Scientist: A loop leucine, with several binder side chains gathered around it, stands out at this site on a flavin reductase like domain-containing protein from Rhodocyclales.

The target is: MTRTTRSPETDNPEPFPFEQAGSTGDAQRDLRVALGRFPTGVAVITALDADGLAIGLTVSSFNSVSLDPPLVVWSLQLSSRHLTTFETTQGYAINILSQAQAEVSNLFASSLDNAFDAVAWAPGLGGVPLLAGCCAWFEVDNFQQLDGGDHRLYLGKVRRFAADPSPAPLVFHDGDYAALR

The starting nanobody is: AVQLQASGGGFVQPGGSLRLSCAASGFTVSKALMGWFRQAPGKEREFVSYIVGSGAFTYYEDSVKGRFTISRDNSKNTVYLQMNSLRAEDTATYYCAAEILDDPDDDNKEFDYWGQGTQVTVSS

Folding the sequences together gives this model.
Amino acid sequence: MTRTTRSPETDNPEPFPFEQAGSTGDAQRDLRVALGRFPTGVAVITALDADGLAIGLTVSSFNSVSLDPPLVVWSLQLSSRHLTTFETTQGYAINILSQAQAEVSNLFASSLDNAFDAVAWAPGLGGVPLLAGCCAWFEVDNFQQLDGGDHRLYLGKVRRFAADPSPAPLVFHDGDYAALR
Amino acid sequence: AVQLQASGGGFVQPGGSLRLSCAASGFTVSKALMGWFRQAPGKEREFVSYIVGSGAFTYYEDSVKGRFTISRDNSKNTVYLQMNSLRAEDTATYYCAAEILDDPDDDNKEFDYWGQGTQVTVSS
Repeated sequence: MTRTTRSPETDNPEPFPFEQAGSTGDAQRDLRVALGRFPTGVAVITALDADGLAIGLTVSSFNSVSLDPPLVVWSLQLSSRHLTTFETTQGYAINILSQAQAEVSNLFASSLDNAFDAVAWAPGLGGVPLLAGCCAWFEVDNFQQLDGGDHRLYLGKVRRFAADPSPAPLVFHDGDYAALR
Repeated sequence: AVQLQASGGGFVQPGGSLRLSCAASGFTVSKALMGWFRQAPGKEREFVSYIVGSGAFTYYEDSVKGRFTISRDNSKNTVYLQMNSLRAEDTATYYCAAEILDDPDDDNKEFDYWGQGTQVTVSS
């Protein structure tokens, strides 16, 4: 690492070199842009609703929490049309998308009600859908829920999991899909 | 700024064809759910067709299946609705709309951006 001494410290750059959030609706857009600098994987959360029908939604909020007990986390908007399902469901699945599944991600991120007609899936534990072609699957109990402002955090306790190392994962960064090198 | 410009409407006889175009700016159509909707006088707006992302997934309202085809041209950032075998009940103002898919964690998406309508009139 080369230590380069700059000229005298007469220019003190802004600690935040880009626009900071205001108090308007555009401020939330700016925050999303900043959050998007953090690259994530992409997952589809799948469950059965109260009528036993398949539902799913795309998230980029999935993360690991603990190995013992085996816990994972993701978050759901309080305004989500799926909130009632996740308030009462005993379990759900987390489908880690592969690079080839950008369109599956788009489908489950949209307002469409018929996404499961367009994708290949099979029932897992409790009949919960597992999507074909993923990098990994986690079948989890609805272990704990926590308030997270305009979201609810869901801790899932992993009951069963699988991984397929062959497909490359789907990445989300700067509002766009990307691929690992 | 997001803008949608619908065009291609007109007068046509029953059994005729029209092609509607929706040129988008301010976002990329391949990163959106794009839709065509229509509204006849005195009726509620109804969906006609959707296309998602690169075009792998398309959907049609039952009454237009087999007659209408939604497609896109990413190089022109434009979505099309090819309308064949037109009937009097297809007479409506047709709107294109967009649901931008730039945040996968936003599960409260709806069609937030609407073009100005283009009139389709099917009459002898």

Numbering runs sequentially along each chain, without an antibody scheme. How do they meet?

Colleague: All structures and binding effects here are computed, not measured. That leucine is target Leu112, touched by binder Leu33, Tyr50 and Tyr59. The binder's CDR2 loop lies against the target helix bearing Glu103, Asn106 and Leu107, while CDR3 reaches several target serines.

Scientist: Does p.Tyr59Asn make this a weaker binder?

Colleague: Not weaker, just about equivalent in the prediction. The CDR2 tyrosine rests against target Leu107, Leu112 and Asn114, whereas asparagine only grazes Asn114. The contacts don't explain why that costs so little. Tyrosine stays.

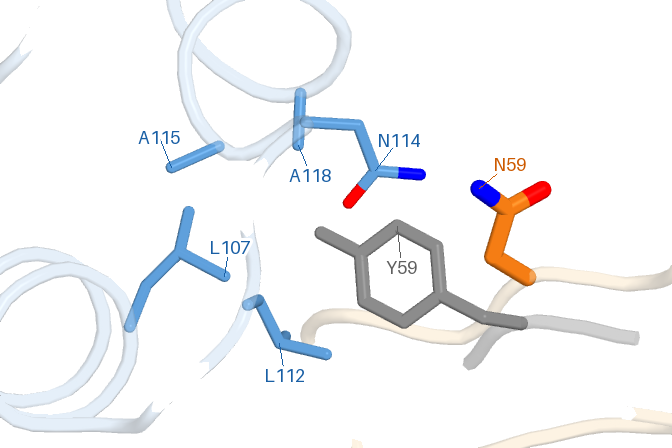
The p.Tyr59Asn change, old side chain gray and new orange, with target residues including Leu107, Leu112 and Asn114 in blue. Here and below, any dashes link polar atoms that lie close in one sampled model; the text follows the consensus of the predictions, so the two can differ.

Scientist: How would p.Leu101Asn change the interaction?

Colleague: It would be expected to weaken it greatly. In CDR3, Leu101 sits against target Asn106 and Ser110, and the mutant cannot be placed reliably. Asparagine is similar in size but polar, so nonpolar packing probably matters here.

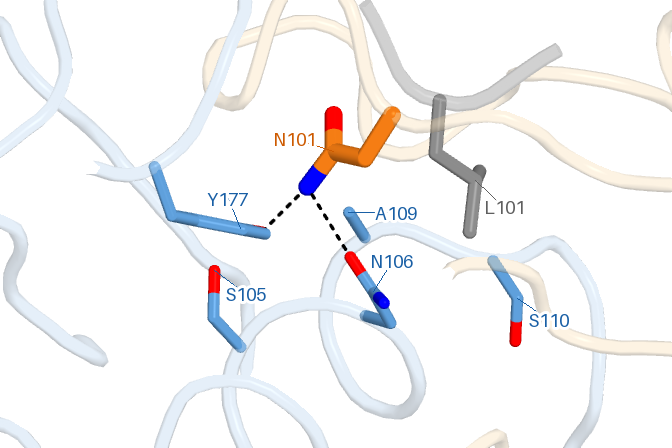
The p.Leu101Asn change near target Asn106, Ala109 and Ser110.

Scientist: Assume p.Tyr50Val + p.Gly53Arg is introduced. Is binding predicted to drop?

Colleague: Yes, predicted to drop sharply, with no dependable bound arrangement. In CDR2, Tyr50 covers target Leu112, and Gly53 skims target Glu103 and Asn106. Losing the ring or crowding the helix could be responsible; this pair cannot separate them.

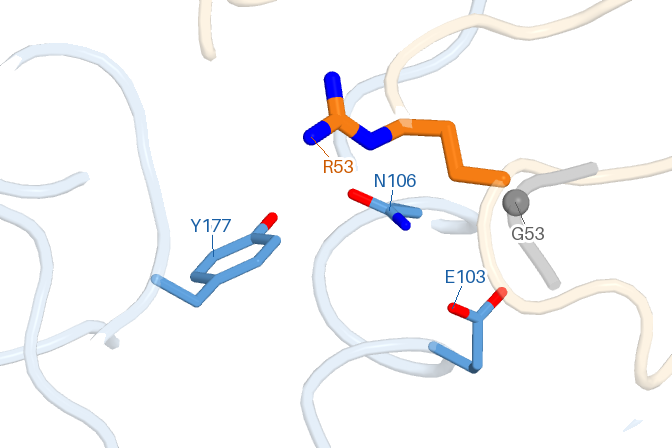
The p.Gly53Arg change, laid onto the earlier design's pose, near target Glu103, Asn106 and Tyr177.

Scientist: Estimate whether p.Phe57Tyr + p.Asp105Asn improves, impairs or maintains binding.

Colleague: It likely impairs it, and the mutant's placement is uncertain. Phe57 in CDR2 contacts target Glu103, Leu107 and Ala118, while Asp105 in CDR3 hydrogen-bonds to target Ser60's side chain and backbone. Either an added hydroxyl beside nonpolar residues or the loss of a charged acceptor might hurt.

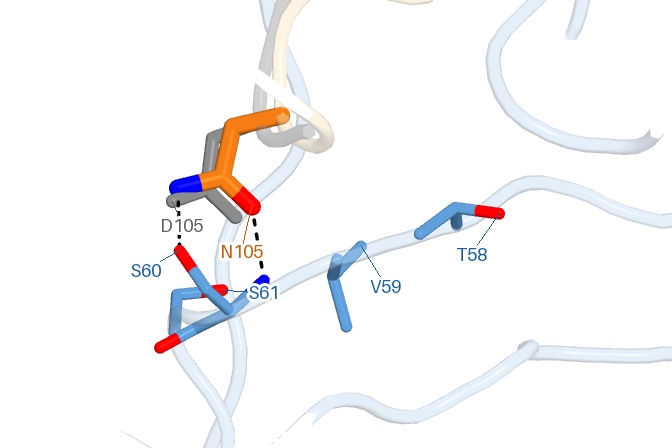
The p.Asp105Asn change near target Val59 and Ser60.

Scientist: Say we engineer in p.Val52Leu + p.Ser54Leu. Gain, loss or no real change?

Colleague: A large predicted gain, making this the best design so far. In CDR2, Leu52 keeps valine's contacts with target Asn106 and Leu107 and also reaches Glu103. Binder Leu54 trades serine's side-chain hydrogen bond to Glu103 for packing against target Ala102 and Glu103, retaining the backbone bond. Elsewhere, binder Ser30 gains a backbone bond to target Asn106, and binder Lys31 meets target Tyr177. Fuller coverage of the helix plausibly helps, though neither leucine can take sole credit.

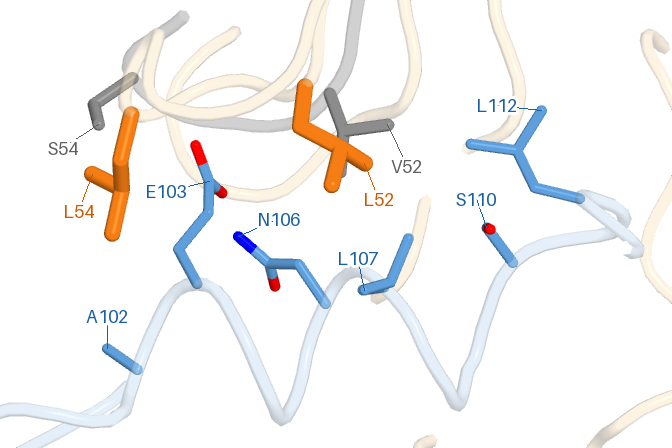
The p.Val52Leu + p.Ser54Leu changes beside target Ala102, Glu103, Asn106 and Leu107.

Scientist: I only have budget for mutants that improve on that. Does p.Phe57Lys qualify?

Colleague: It doesn't; predicted binding goes down. The binder's ring now lies on target Leu107, Leu112 and Ala118, whereas lysine finds no lasting contact. A flexible, charged side chain seems poorly suited to that hydrophobic patch.

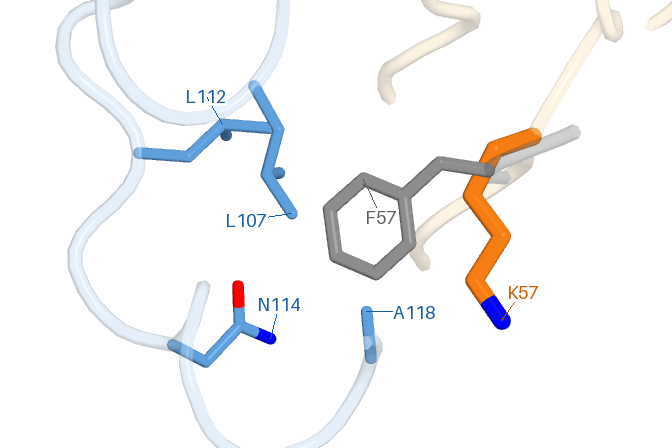
The p.Phe57Lys change near target Leu107, Leu112 and Ala118.

Scientist: Might p.Gly55Tyr + p.Tyr59Gln make it a weaker binder?

Colleague: Yes, much weaker, as modelled. In CDR2, Gly55's backbone hydrogen bond to target Glu103 gives way to tyrosine packing, and glutamine only brushes target Asn114, where Tyr59 rests. The Ser30 bond and Lys31 packing on the binder also go. Glycine may permit a backbone shape that tyrosine resists, but neither change is isolated.

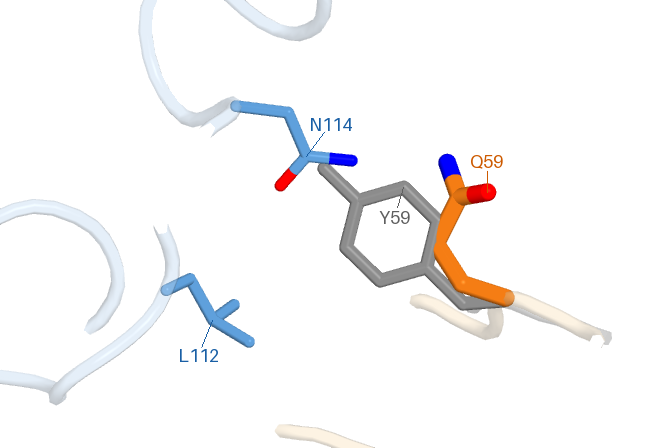
The p.Tyr59Gln change near target Leu112 and Asn114.

Scientist: What would p.Asp107Glu do to the interaction?

Colleague: It likely wouldn't change it. Either acid in CDR3 lies against target Leu57 and Ser80 and bonds through its backbone to target Gln77. Glutamate loses the hydrogen bond to Ser80, apparently at little cost. Aspartate stays.

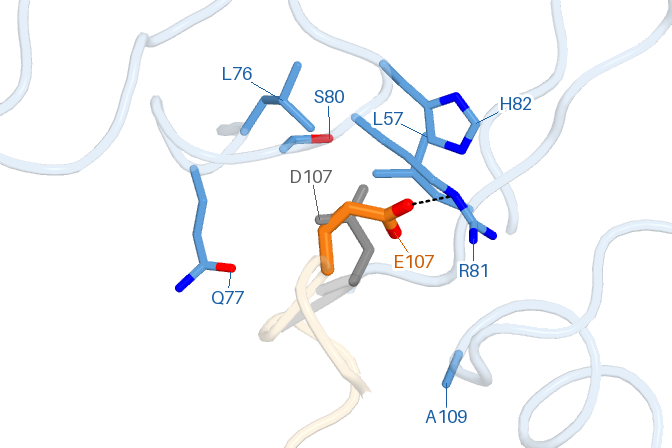
The p.Asp107Glu change among target Leu57, Gln77 and Ser80.

Scientist: Suppose p.Phe57Ser is introduced. Does binding drop?

Colleague: Yes, it's predicted to drop. Serine holds none of the ring's contacts with target Leu107, Leu112 and Ala118. Together with lysine, it suggests this position needs hydrophobic bulk.

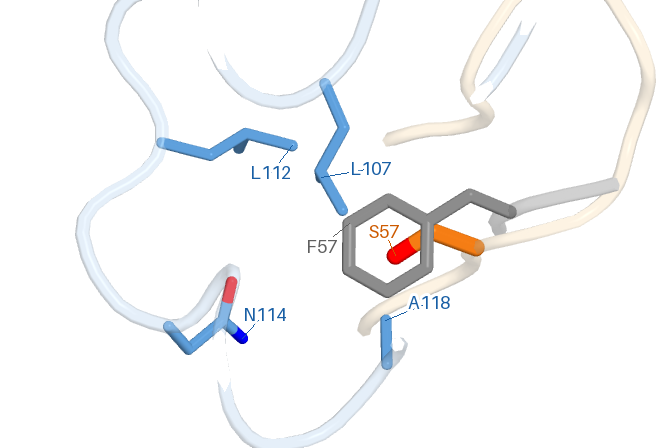
The p.Phe57Ser change near target Leu107, Leu112 and Ala118.

Scientist: Would you estimate that p.Leu54Tyr improves, impairs or maintains binding?

Colleague: Likely impairs. Tyrosine still touches target Ala102 and Glu103, but the backbone bond to Glu103 disappears, as do binder Ser30's bond and Lys31's packing. The larger ring may shift how the loop sits.

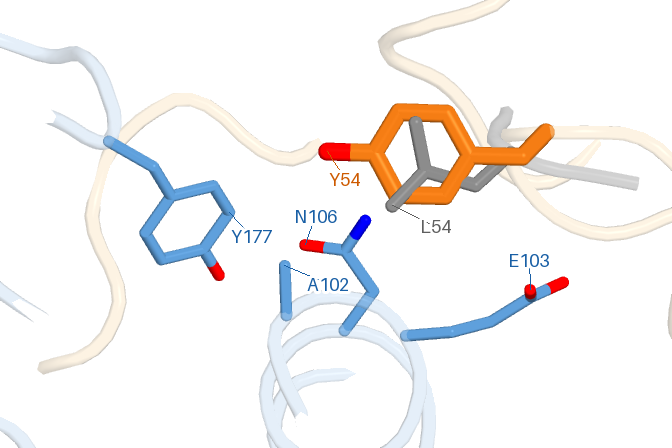
The p.Leu54Tyr change beside target Ala102 and Glu103.

Scientist: Say we put in p.Leu52His. Gain, loss or no real change?

Colleague: A large predicted loss. Leucine fits against target Glu103, Asn106 and Leu107, while the histidine mutant has no trustworthy modelled position. Valine and leucine both sit here, so a rigid, polar ring probably mismatches an aliphatic site.

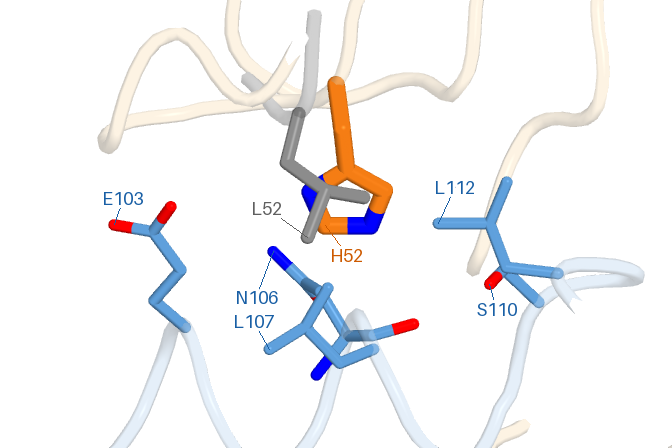
The p.Leu52His change near target Glu103, Asn106 and Leu107.

Scientist: With budget only for improvements, does p.Leu54Phe + p.Asp102Arg qualify?

Colleague: It doesn't; computed binding falls steeply. Phenylalanine touches target Glu103 but loses leucine's backbone bond to it and the contact with target Ala102. In CDR3, Asp102 grazes target Phe172 and Gly175, and arginine finds no stable partner. The ring echoes tyrosine at binder position 54, although the charge reversal may contribute.

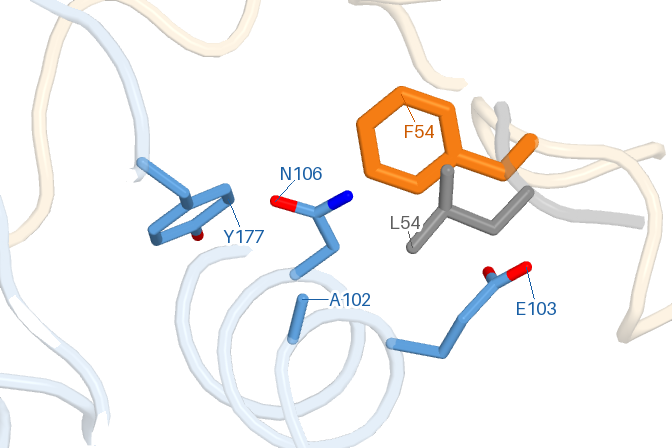
The p.Leu54Phe change beside target Ala102 and Glu103.

Scientist: I wonder whether p.Asp102Asn makes it a weaker binder.

Colleague: Not weaker; it's predicted to be about equivalent. Both residues merely skim target Phe172 and Gly175, so the negative charge seems dispensable. The change isn't kept.

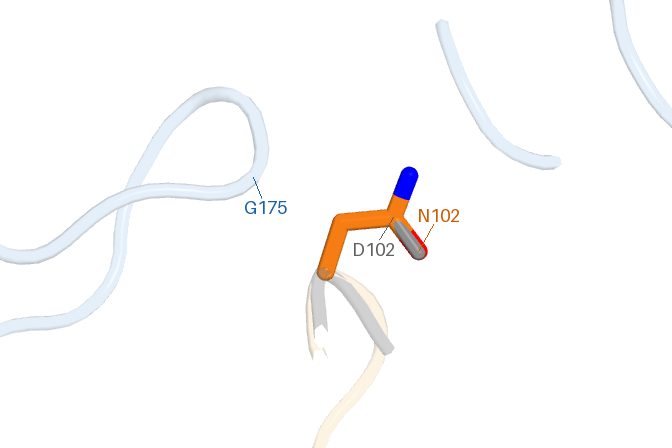
The p.Asp102Asn change near target Gly175.

Scientist: How would p.Gly53Arg alone change the interaction?

Colleague: It likely wouldn't. Where glycine brushes target Glu103, arginine leans on target Asn106 and forms a salt bridge with Asp176. However, binder Ser30 and Leu101 lose their contacts with Asn106, and binder Lys31 leaves target Tyr177, perhaps cancelling the benefit. Glycine stays. This casts suspicion on p.Tyr50Val in the earlier pair, though the neighbouring residues now differ.

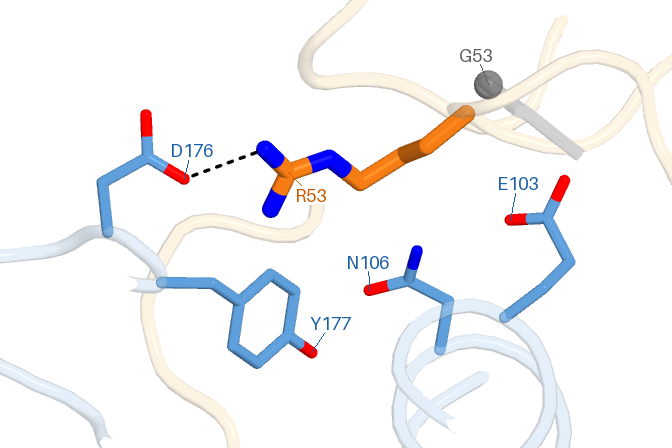
The p.Gly53Arg change near target Asn106, Asp176 and Tyr177.

Scientist: Assume p.Ala56Val is introduced. Is binding predicted to drop?

Colleague: No, it's predicted to rise, and this becomes the best design so far. Both CDR2 residues touch target Glu103 and bond to it through their backbone. Binder Lys109 gains a hydrogen bond to target Ala109's backbone, while binder Ser30 and Lys31 lose their contacts with target Asn106 and Tyr177. These exchanges don't clearly explain the gain.

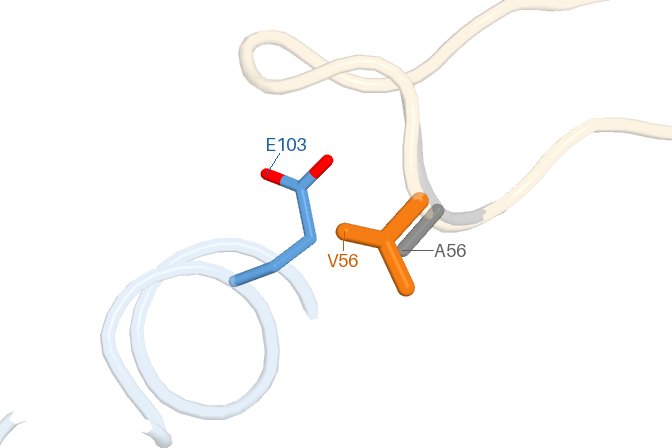
The p.Ala56Val change beside target Glu103.

Scientist: Estimate whether adding p.Tyr59Phe improves, impairs or maintains binding.

Colleague: It likely improves it, and the change is kept. In the best design so far, binder Tyr59 only grazes target Asn114. Phenylalanine settles against target Leu107, Leu112, Asn114 and Ala118, and binder Phe57 now reaches target Val119. Removing the hydroxyl probably lets the ring enter this largely hydrophobic patch without burying a polar group.

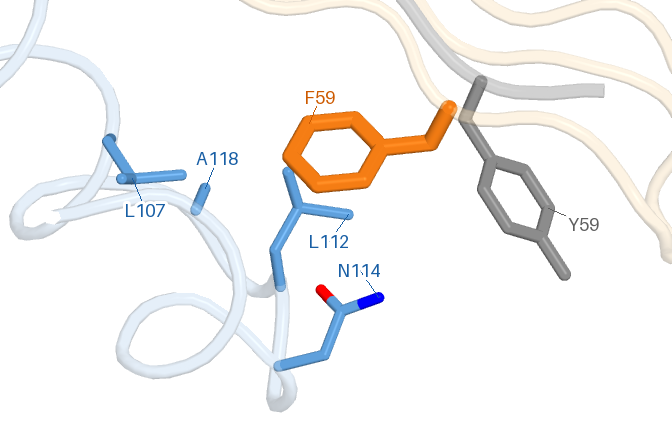
The p.Tyr59Phe change among target Leu107, Leu112, Asn114 and Ala118.

Scientist: Which design is best overall?

Colleague: The one carrying p.Val52Leu + p.Ser54Leu + p.Ala56Val + p.Tyr59Phe. It is predicted to bind far better than the start, with a confidently modelled interface.

Its sequence is: AVQLQASGGGFVQPGGSLRLSCAASGFTVSKALMGWFRQAPGKEREFVSYILGLGVFTFYEDSVKGRFTISRDNSKNTVYLQMNSLRAEDTATYYCAAEILDDPDDDNKEFDYWGQGTQVTVSS

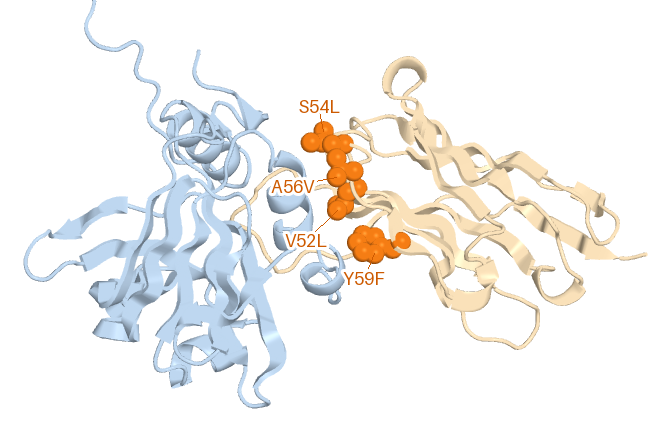
The whole final complex, target pale blue and binder pale orange, with side chains that differ from the start as orange spheres.

Scientist: So what does this target want from a binder?

Colleague: The predictions favor a hydrophobic CDR2 whose backbone supplies the hydrogen bonds. Binder Leu52, Leu54 and Val56 cover the helix around target Glu103, while the backbone of binder residues 54 to 56 bonds to that glutamate. Phenylalanines at binder positions 57 and 59 suit the patch around target Leu107 and Ala118, and binder Tyr50 seems worth retaining against target Leu112.

In CDR3, they favor nonpolar Leu101, with Glu99 and Asp105 supplying hydrogen bonds to target Ser111 and Ser60, although neither acid is tested alone. Binder positions 102 and 107 tolerate conservative changes. The predictions argue against polar replacements at binder positions 52, 57 and 101, aromatic rings at 54 and, less certainly, bulk in place of Gly55.